# Side-chain changes in a minibinder against a cupin protein

The target was a mannose-6-phosphate isomerase-like protein (cupin superfamily) from Actinomycetota, or possibly one domain of it.

Target sequence: MSRTAAPLSLSALVELVQDLAADPSTWAPRLERHPDRRWWTRLAGDDTVDVWLITWPGGGSTDLHDHGSSSAAFTVVEGVLEEVRPEPSGGLEAADLREGQVQWVAPGVVHDVRNATSTPAASIHAYSPPLEQMTYYRRAPGGLEPAYTITGDEPEQAW

Starting binder sequence: MEKLKIERNDDEITVKLEEDGGDVLLEVTLKKYKPNGSNKTYFYPHYQAFDPKDKKYLKKILDVVEEILKELKKEQ

Predicted structure:
Amino acid sequence: MSRTAAPLSLSALVELVQDLAADPSTWAPRLERHPDRRWWTRLAGDDTVDVWLITWPGGGSTDLHDHGSSSAAFTVVEGVLEEVRPEPSGGLEAADLREGQVQWVAPGVVHDVRNATSTPAASIHAYSPPLEQMTYYRRAPGGLEPAYTITGDEPEQAW
Amino acid sequence: MEKLKIERNDDEITVKLEEDGGDVLLEVTLKKYKPNGSNKTYFYPHYQAFDPKDKKYLKKILDVVEEILKELKKEQ
Repeated sequence: MSRTAAPLSLSALVELVQDLAADPSTWAPRLERHPDRRWWTRLAGDDTVDVWLITWPGGGSTDLHDHGSSSAAFTVVEGVLEEVRPEPSGGLEAADLREGQVQWVAPGVVHDVRNATSTPAASIHAYSPPLEQMTYYRRAPGGLEPAYTITGDEPEQAW
Repeated sequence: MEKLKIERNDDEITVKLEEDGGDVLLEVTLKKYKPNGSNKTYFYPHYQAFDPKDKKYLKKILDVVEEILKELKKEQ
């Protein structure tokens, strides 16, 4: 059952989400905002790439995770998101992504994405190859340690 | 004409995209990170979200960054 196309490059992923974000007709009619949970829908997908529209209530987050062997890119189309990444010292560093900004994520990189505001946010995410698994992490003395791994192709699940 | 420069030491790799005259248009720095209890080393980018104005330069710098990441993976 191996059907592989070459994954998109990081630059192609970034360009893809930027192009979709710049044309609201590709995503705005699809938006659903939910006050108590993250929501997502697939905008596009094939064997090479999946593209998701994700909405975030105030306070919504993904927790610290990676994307396995997949590369990712995402951009904010409404509101503000905060990305948290580990730093070499073992702590965490956070920075905002404003509307129009784009971020890329190499395979194996751990991050948390959250809406630290009280205002709803939305973002477009692309993964190549499509997601197969994600490992979640917890903080420990001296850095992060893996906690558990989930298999599946959907964005980070609620809990 | 934009130029790419790559600088590497034991702890990090920096890729800079410079214009004529030496001004830095974009920069990506990869730092070495080894999680506790892991035998794998990752090269973690310093945070850098890109603005819309950076779009025209992203292919050049990210294609090089991705090539570097692939070579680093082979070293493990």

All structures and binding outcomes came from computational prediction, and none was measured.

## Gln48Phe, Asp63Gln and Glu66Arg

Applied to the starting binder, these changes were predicted to be highly detrimental to binding. The mutant had no reliable docked position. In the binder's helix, Asp63 had hydrogen-bonded to target Ser11 and Glu66 to the backbone of target Leu10, while loop residue Gln48 had only grazed the target. Arginine may have been a poor substitute, since a backbone amide favors a hydrogen-bond acceptor.

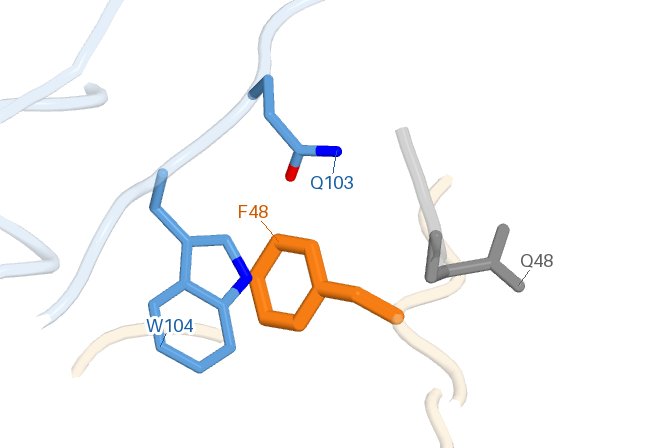
Gln48Phe, overlaid on the earlier pose, near target Gln103 and Trp104, with the old side chain gray, the new one orange and target residues blue. Here and below, any dashes link polar atoms that lie close in one sampled model; some don't hold up in repeat predictions, and the text doesn't count them.

## Leu30Phe, Tyr33Arg and Asp63Gly

These changes were expected to render the binder less potent than the starting design. On the binder's third strand, Phe30 made no lasting contact, while Arg33 reached target Pro86 as well as Pro88. Binder Tyr44 lost its packing on that same Pro86. Gly63 gave up the hydrogen bond to target Ser11, a plausible cost.

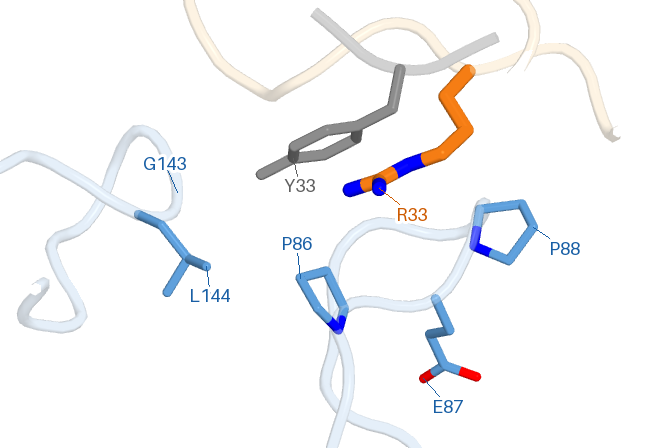
Tyr33Arg beside target Pro86, Glu87 and Pro88.

## Asp51Ser, Leu58Phe and Leu62Ser

With these changes introduced, predicted binding weakened sharply and the binder could not be placed with confidence. Loop residue Asp51 had formed a salt bridge with target Arg98 and a hydrogen bond with target Gln101. In the helix, Leu58 had touched the target lightly, whereas Leu62 had packed against target Ser11, Val14 and Trp104. A small, polar serine probably covered this largely nonpolar patch poorly.

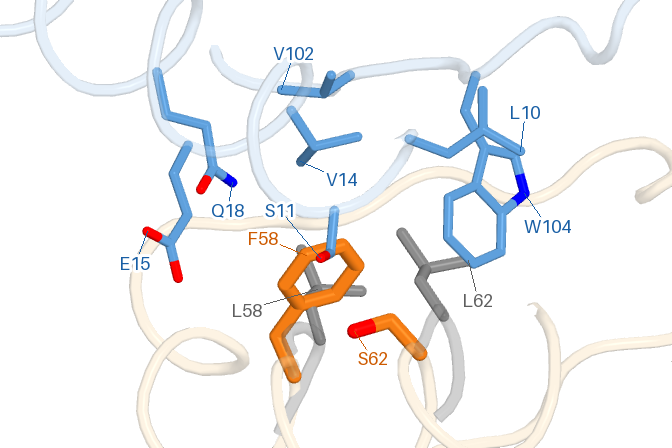
Leu58Phe and Leu62Ser near target Ser11, Val14 and Trp104.

## Tyr44Phe, Asp51Leu and Leu62Ile

Applied together, these changes were predicted to be very harmful to binding, again leaving no dependable pose. Tyr44, on the fourth strand, had rested on target Arg85, Pro86 and Val109. The mutant lacked its hydroxyl and the charge of Asp51, and had a differently branched side chain at position 62. These effects could not be separated.

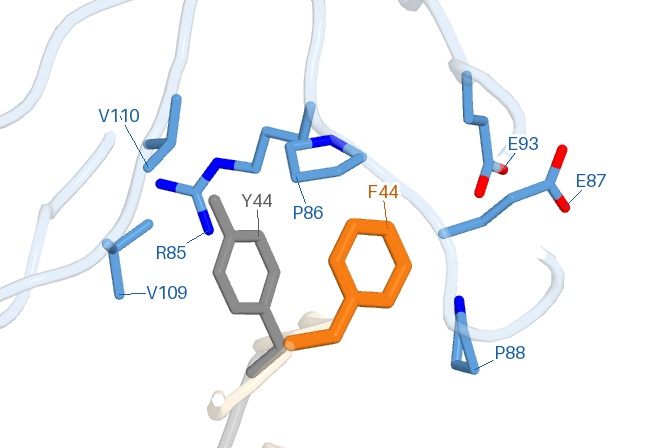
Tyr44Phe, overlaid on the earlier pose, near target Arg85, Pro86 and Val109.

## Lys31Gln, Asn36Ser and Lys55Arg

These changes were expected to make the binder more potent, and all were carried forward in the best design so far. Gln31 kept the strand's packing on target Pro88. Loop residue 36 exchanged a hydrogen bond to the backbone of target Pro141 for a backbone-to-backbone bond with target Leu144. In the helix, Arg55 retained the salt bridge to target Asp19 and packed on target Glu15 instead of Gln18. A long, positive side chain plausibly suited this acidic surface.

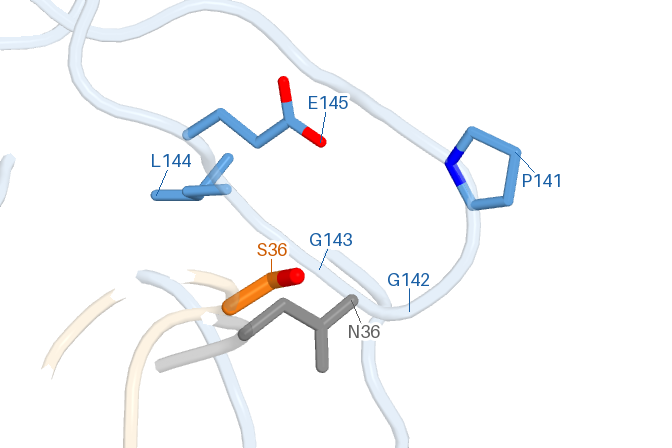
Asn36Ser beside the target segment from Pro141 to Glu145.

## His46Lys, Gln48Asn and Phe50Ile

When these loop changes were introduced, modelled binding weakened relative to the best design so far. Lys46 found no steady partner, and Asn48 only brushed target Gln103. Ile50 kept the backbone hydrogen bond to target Val102 and the packing on target Trp104, but stopped packing on the valine. Binder Tyr33 and Leu62 also lost contacts, suggesting a wider loosening.

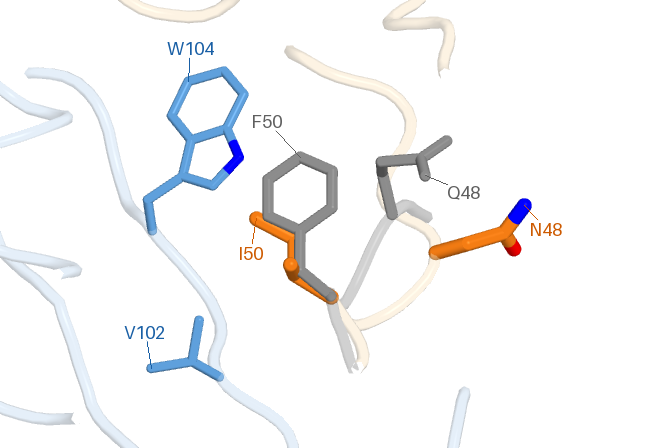
Phe50Ile and Gln48Asn near target Val102 and Trp104.

## Ala49Pro, Asp51Leu and Ile61Trp

In this binder, the combination was predicted to be strongly detrimental to binding, and no credible complex emerged. Ala49 had packed on target Leu97, Asp51 had hydrogen-bonded to target Gln101, and helix residue Ile61 had made no stable contact. Those few contacts did not explain so large a loss.

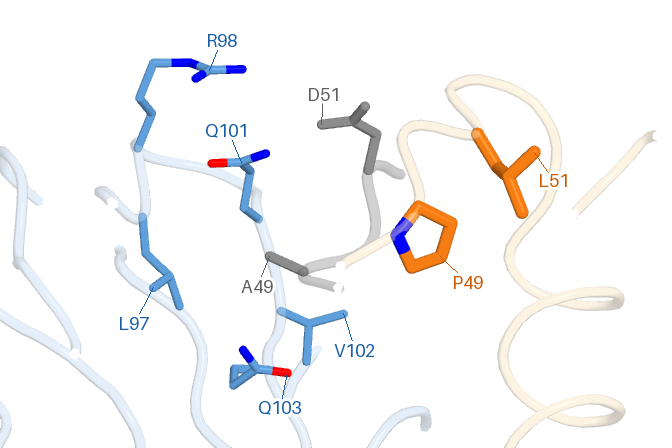
Ala49Pro and Asp51Leu, overlaid on the earlier pose, near target Leu97 and Gln101.

## Tyr33Ser, Tyr47Ile and Leu69Ala

These changes were expected to leave the binder far less potent, and its placement became uncertain. Tyr33 had packed on target Pro86 and bonded to the backbone of target Leu144. Loop residue Tyr47 had done likewise with target Ala95 and Asp96, while helix residue Leu69 had been peripheral. Shrinking all three at once may have removed too much contact surface.

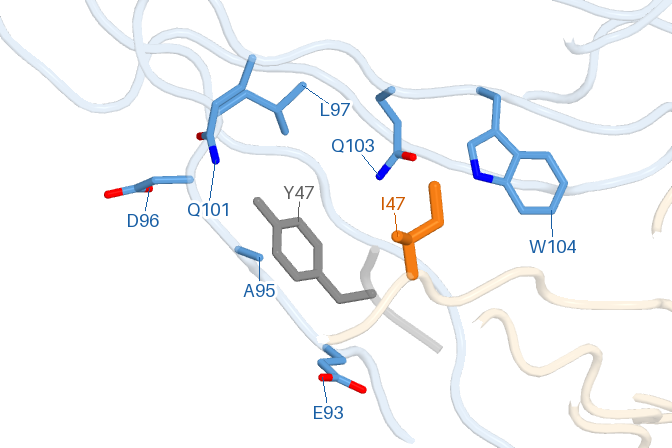
Tyr47Ile, overlaid on the earlier pose, near target Ala95 and Asp96.

## His46Lys, Tyr47Pro and Asp54Gln

With these changes in place, predicted binding improved, and the mutant became the best design so far. Pro47 packed on target Arg85, Glu93 and Ala94 in place of the tyrosine's partners. Lys46 lay loosely beside target Glu93, and helix residue Gln54 had no steady contact. Binder Gln48 gained a backbone hydrogen bond to target Gln103 and binder Leu62 reached target Leu10, although Tyr33 lost contacts. Proline may have stiffened the loop in a shape matching the target's strands.

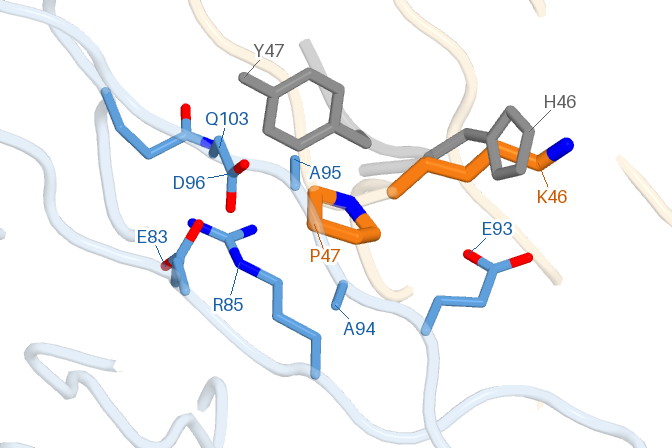
Tyr47Pro and His46Lys near target Arg85, Glu93 and Ala94.

## Asn9Gly, Gln48Asn and Phe50Ile

Applied to the updated binder, these changes were predicted to impair binding severely. Position 9, on the first strand, had no steady target contact before or after. Asn48 lost the backbone bond to target Gln103, and Ile50 kept its hold on target Val102 but left Trp104. Binder Pro45, Pro47 and Arg55 each shed a contact. Pairing Gln48Asn with Phe50Ile had now accompanied two declines, possibly by unseating the loop.

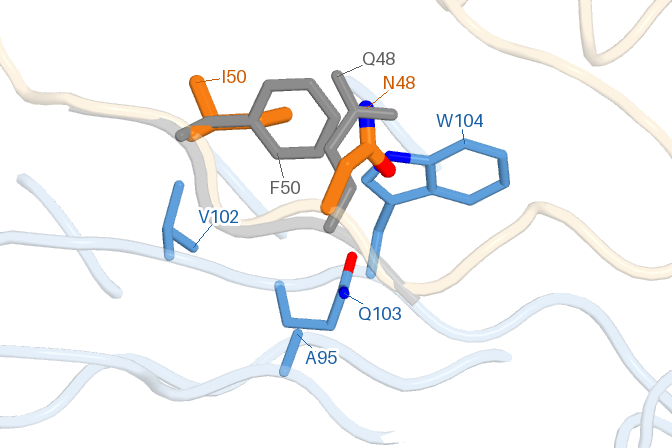
Phe50Ile and Gln48Asn beside target Val102, Gln103 and Trp104.

## Phe50Leu, Asp51Pro and Lys59Tyr

These changes were expected to render the binder much less potent than the best design so far. Leu50 lost the backbone bond and packing with target Val102, Pro51 lost the aspartate's polar contacts, and binder Gln48 no longer bonded to target Gln103. Helix residue Tyr59 gained packing on target Glu15 and a hydrogen bond to target Gln18. This and added strand contacts apparently could not offset the loop's detachment.

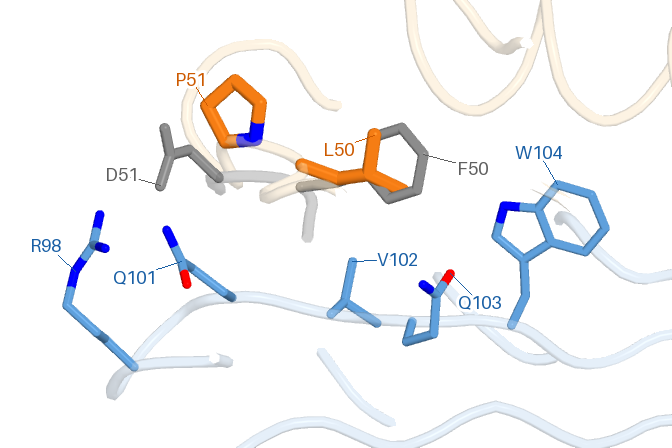
Phe50Leu and Asp51Pro near target Arg98, Gln101, Val102 and Trp104.

## Tyr44Phe, Leu62Ala and Glu66Arg

Once these changes were introduced, computed binding fell steeply and no trustworthy pose remained. Tyr44 had packed on target Pro86, Val109 and Val110. Leu62 and Glu66 had both engaged target Leu10, and Leu62 had also covered target Ser11 and Trp104. The binder's helix had probably lost its anchoring, consistent with the earlier mutants at these two positions.

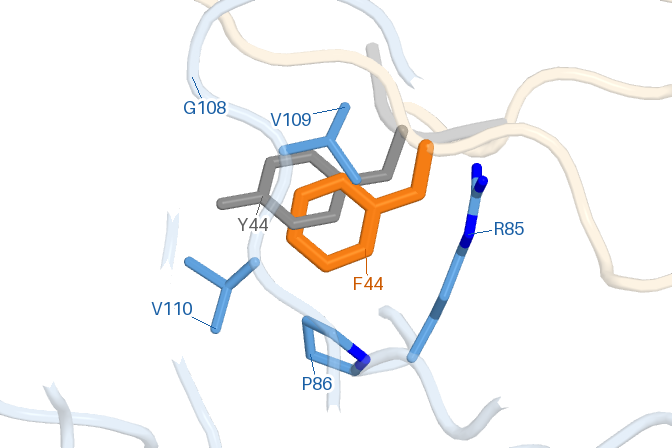
Tyr44Phe, overlaid on the earlier pose, near target Pro86, Val109 and Val110.

## Tyr44Trp, Phe50Met and Lys59Gly

This combination was predicted to be highly unfavorable for binding. Trp44 kept the tyrosine's partners. Met50 retained the backbone bond but stopped packing on target Val102, Gly59 only skimmed target Ser11, and binder Asp51 lost its salt bridge to target Arg98. Flexible methionine may have fitted less snugly than the ring, and glycine may have destabilized the helix.

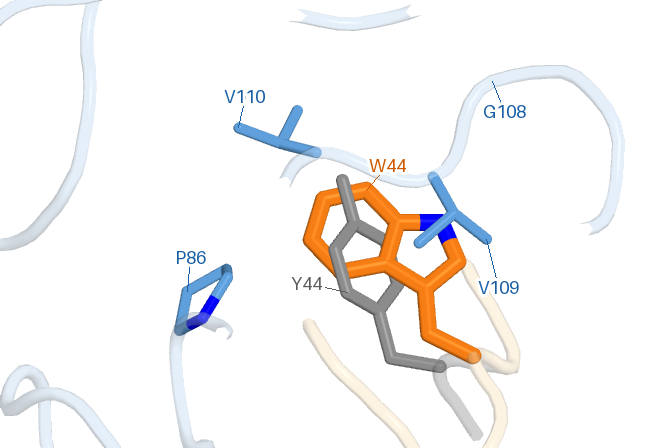
Tyr44Trp beside target Pro86, Val109 and Val110.

## Tyr33Phe, Pro47Ser and Gln48Glu

These changes were expected to make the binder less potent. Phe33 packed on target Glu87 and Pro88, Ser47 hydrogen-bonded to target Glu83 and Glu93, and Glu48 preserved the backbone bond to target Gln103. However, binder Phe50 lost its packing on target Val102, as did binder Leu62 on target Leu10. The new polar bonds may not have compensated for a looser loop.

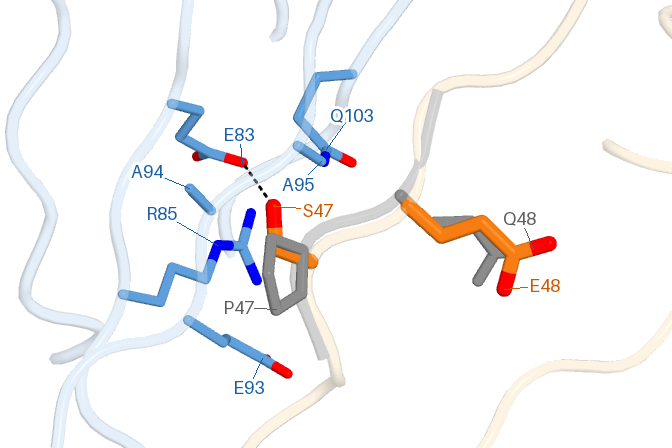
Pro47Ser and Gln48Glu near target Glu83, Arg85, Glu93 and Gln103.

## Tyr33Phe, Tyr44Ser and Ile61Trp

When these changes were introduced, modelled binding strengthened, and all were retained in the best design so far. Phe33 packed along target Pro86, Glu87 and Pro88, whereas Ser44 gave up the tyrosine's packing. Trp61 reached target Trp104, and binder Phe50 and Leu58 gained contacts with target Gln103 and Ser11, respectively. The small serine may have made room for Phe33. Tyr33Phe and Ile61Trp had each appeared in a poorer mutant, so any benefit seemed to depend on context.

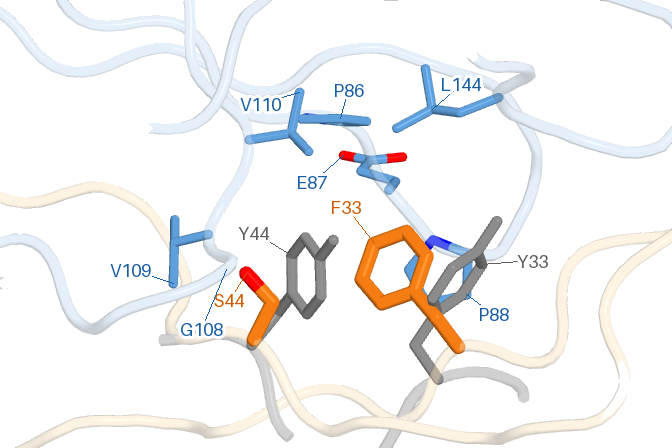
Tyr33Phe and Tyr44Ser near target Pro86, Glu87, Pro88 and Val109.

## Ala49Pro, Phe50Ile and Asp51Leu

Applied to this binder, these changes were predicted to be roughly neutral for binding, and they were not kept. Pro49 still packed on target Leu97, Ile50 held target Val102 and Trp104, and Leu51 packed on target Gln101 instead of hydrogen-bonding to it. Binder Arg55 gained a bond to target Gln18, while binder Gln48 lost its bond to target Gln103. Each change had featured in an earlier decline, so none appeared harmful in every setting.

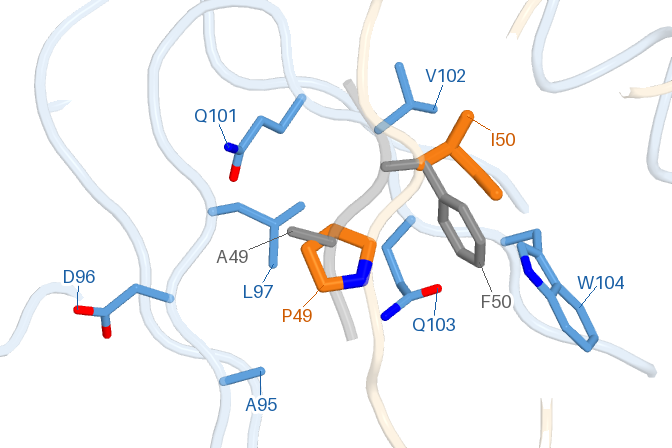
Phe50Ile and Ala49Pro near target Leu97, Val102 and Trp104.

## Final design

The best design overall combined Lys31Gln, Tyr33Phe, Asn36Ser, Tyr44Ser, His46Lys, Tyr47Pro, Asp54Gln, Lys55Arg and Ile61Trp. It was predicted to bind far better than the starting design, through a confidently modelled interface.

Final binder sequence: MEKLKIERNDDEITVKLEEDGGDVLLEVTLQKFKPSGSNKTYFSPKPQAFDPKQRKYLKKWLDVVEEILKELKKEQ

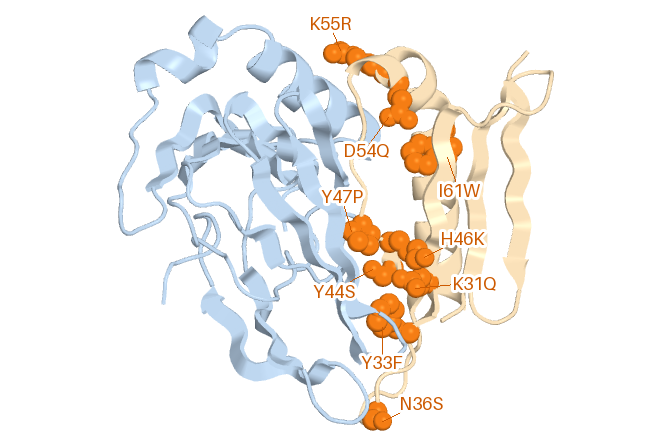
The final complex, with the target pale blue, the binder pale orange and side chains that differ from the start shown as orange spheres.

## What the predictions favored

The predictions favored nonpolar packing around target Trp104, supplied by binder Val28, Pro45, Phe50, Trp61, Leu62 and Val65. Along the binder's helix, they favored leucine at 62, hydrogen-bond acceptors at 63 and 66 for target Ser11 and the Leu10 backbone, and a positive residue at 55 for target Asp19.

In the binder's loop, the favored arrangement had backbone bonds from positions 48 and 50 to target Gln103 and Val102, proline at 47, and lysine at 46 forming a salt bridge with target Glu93. Position 50 suited a hydrophobic side chain covering both target Val102 and Trp104. Phenylalanine at binder position 33, accompanied by serine at 44, suited the target's Pro86–Pro88 stretch.

The predictions argued against replacing binder Leu62, Asp63 or Glu66, pairing Asn48 with Ile50, or breaking the backbone bond to target Val102. Because every mutant carried several changes, these preferences remained inferences from combinations.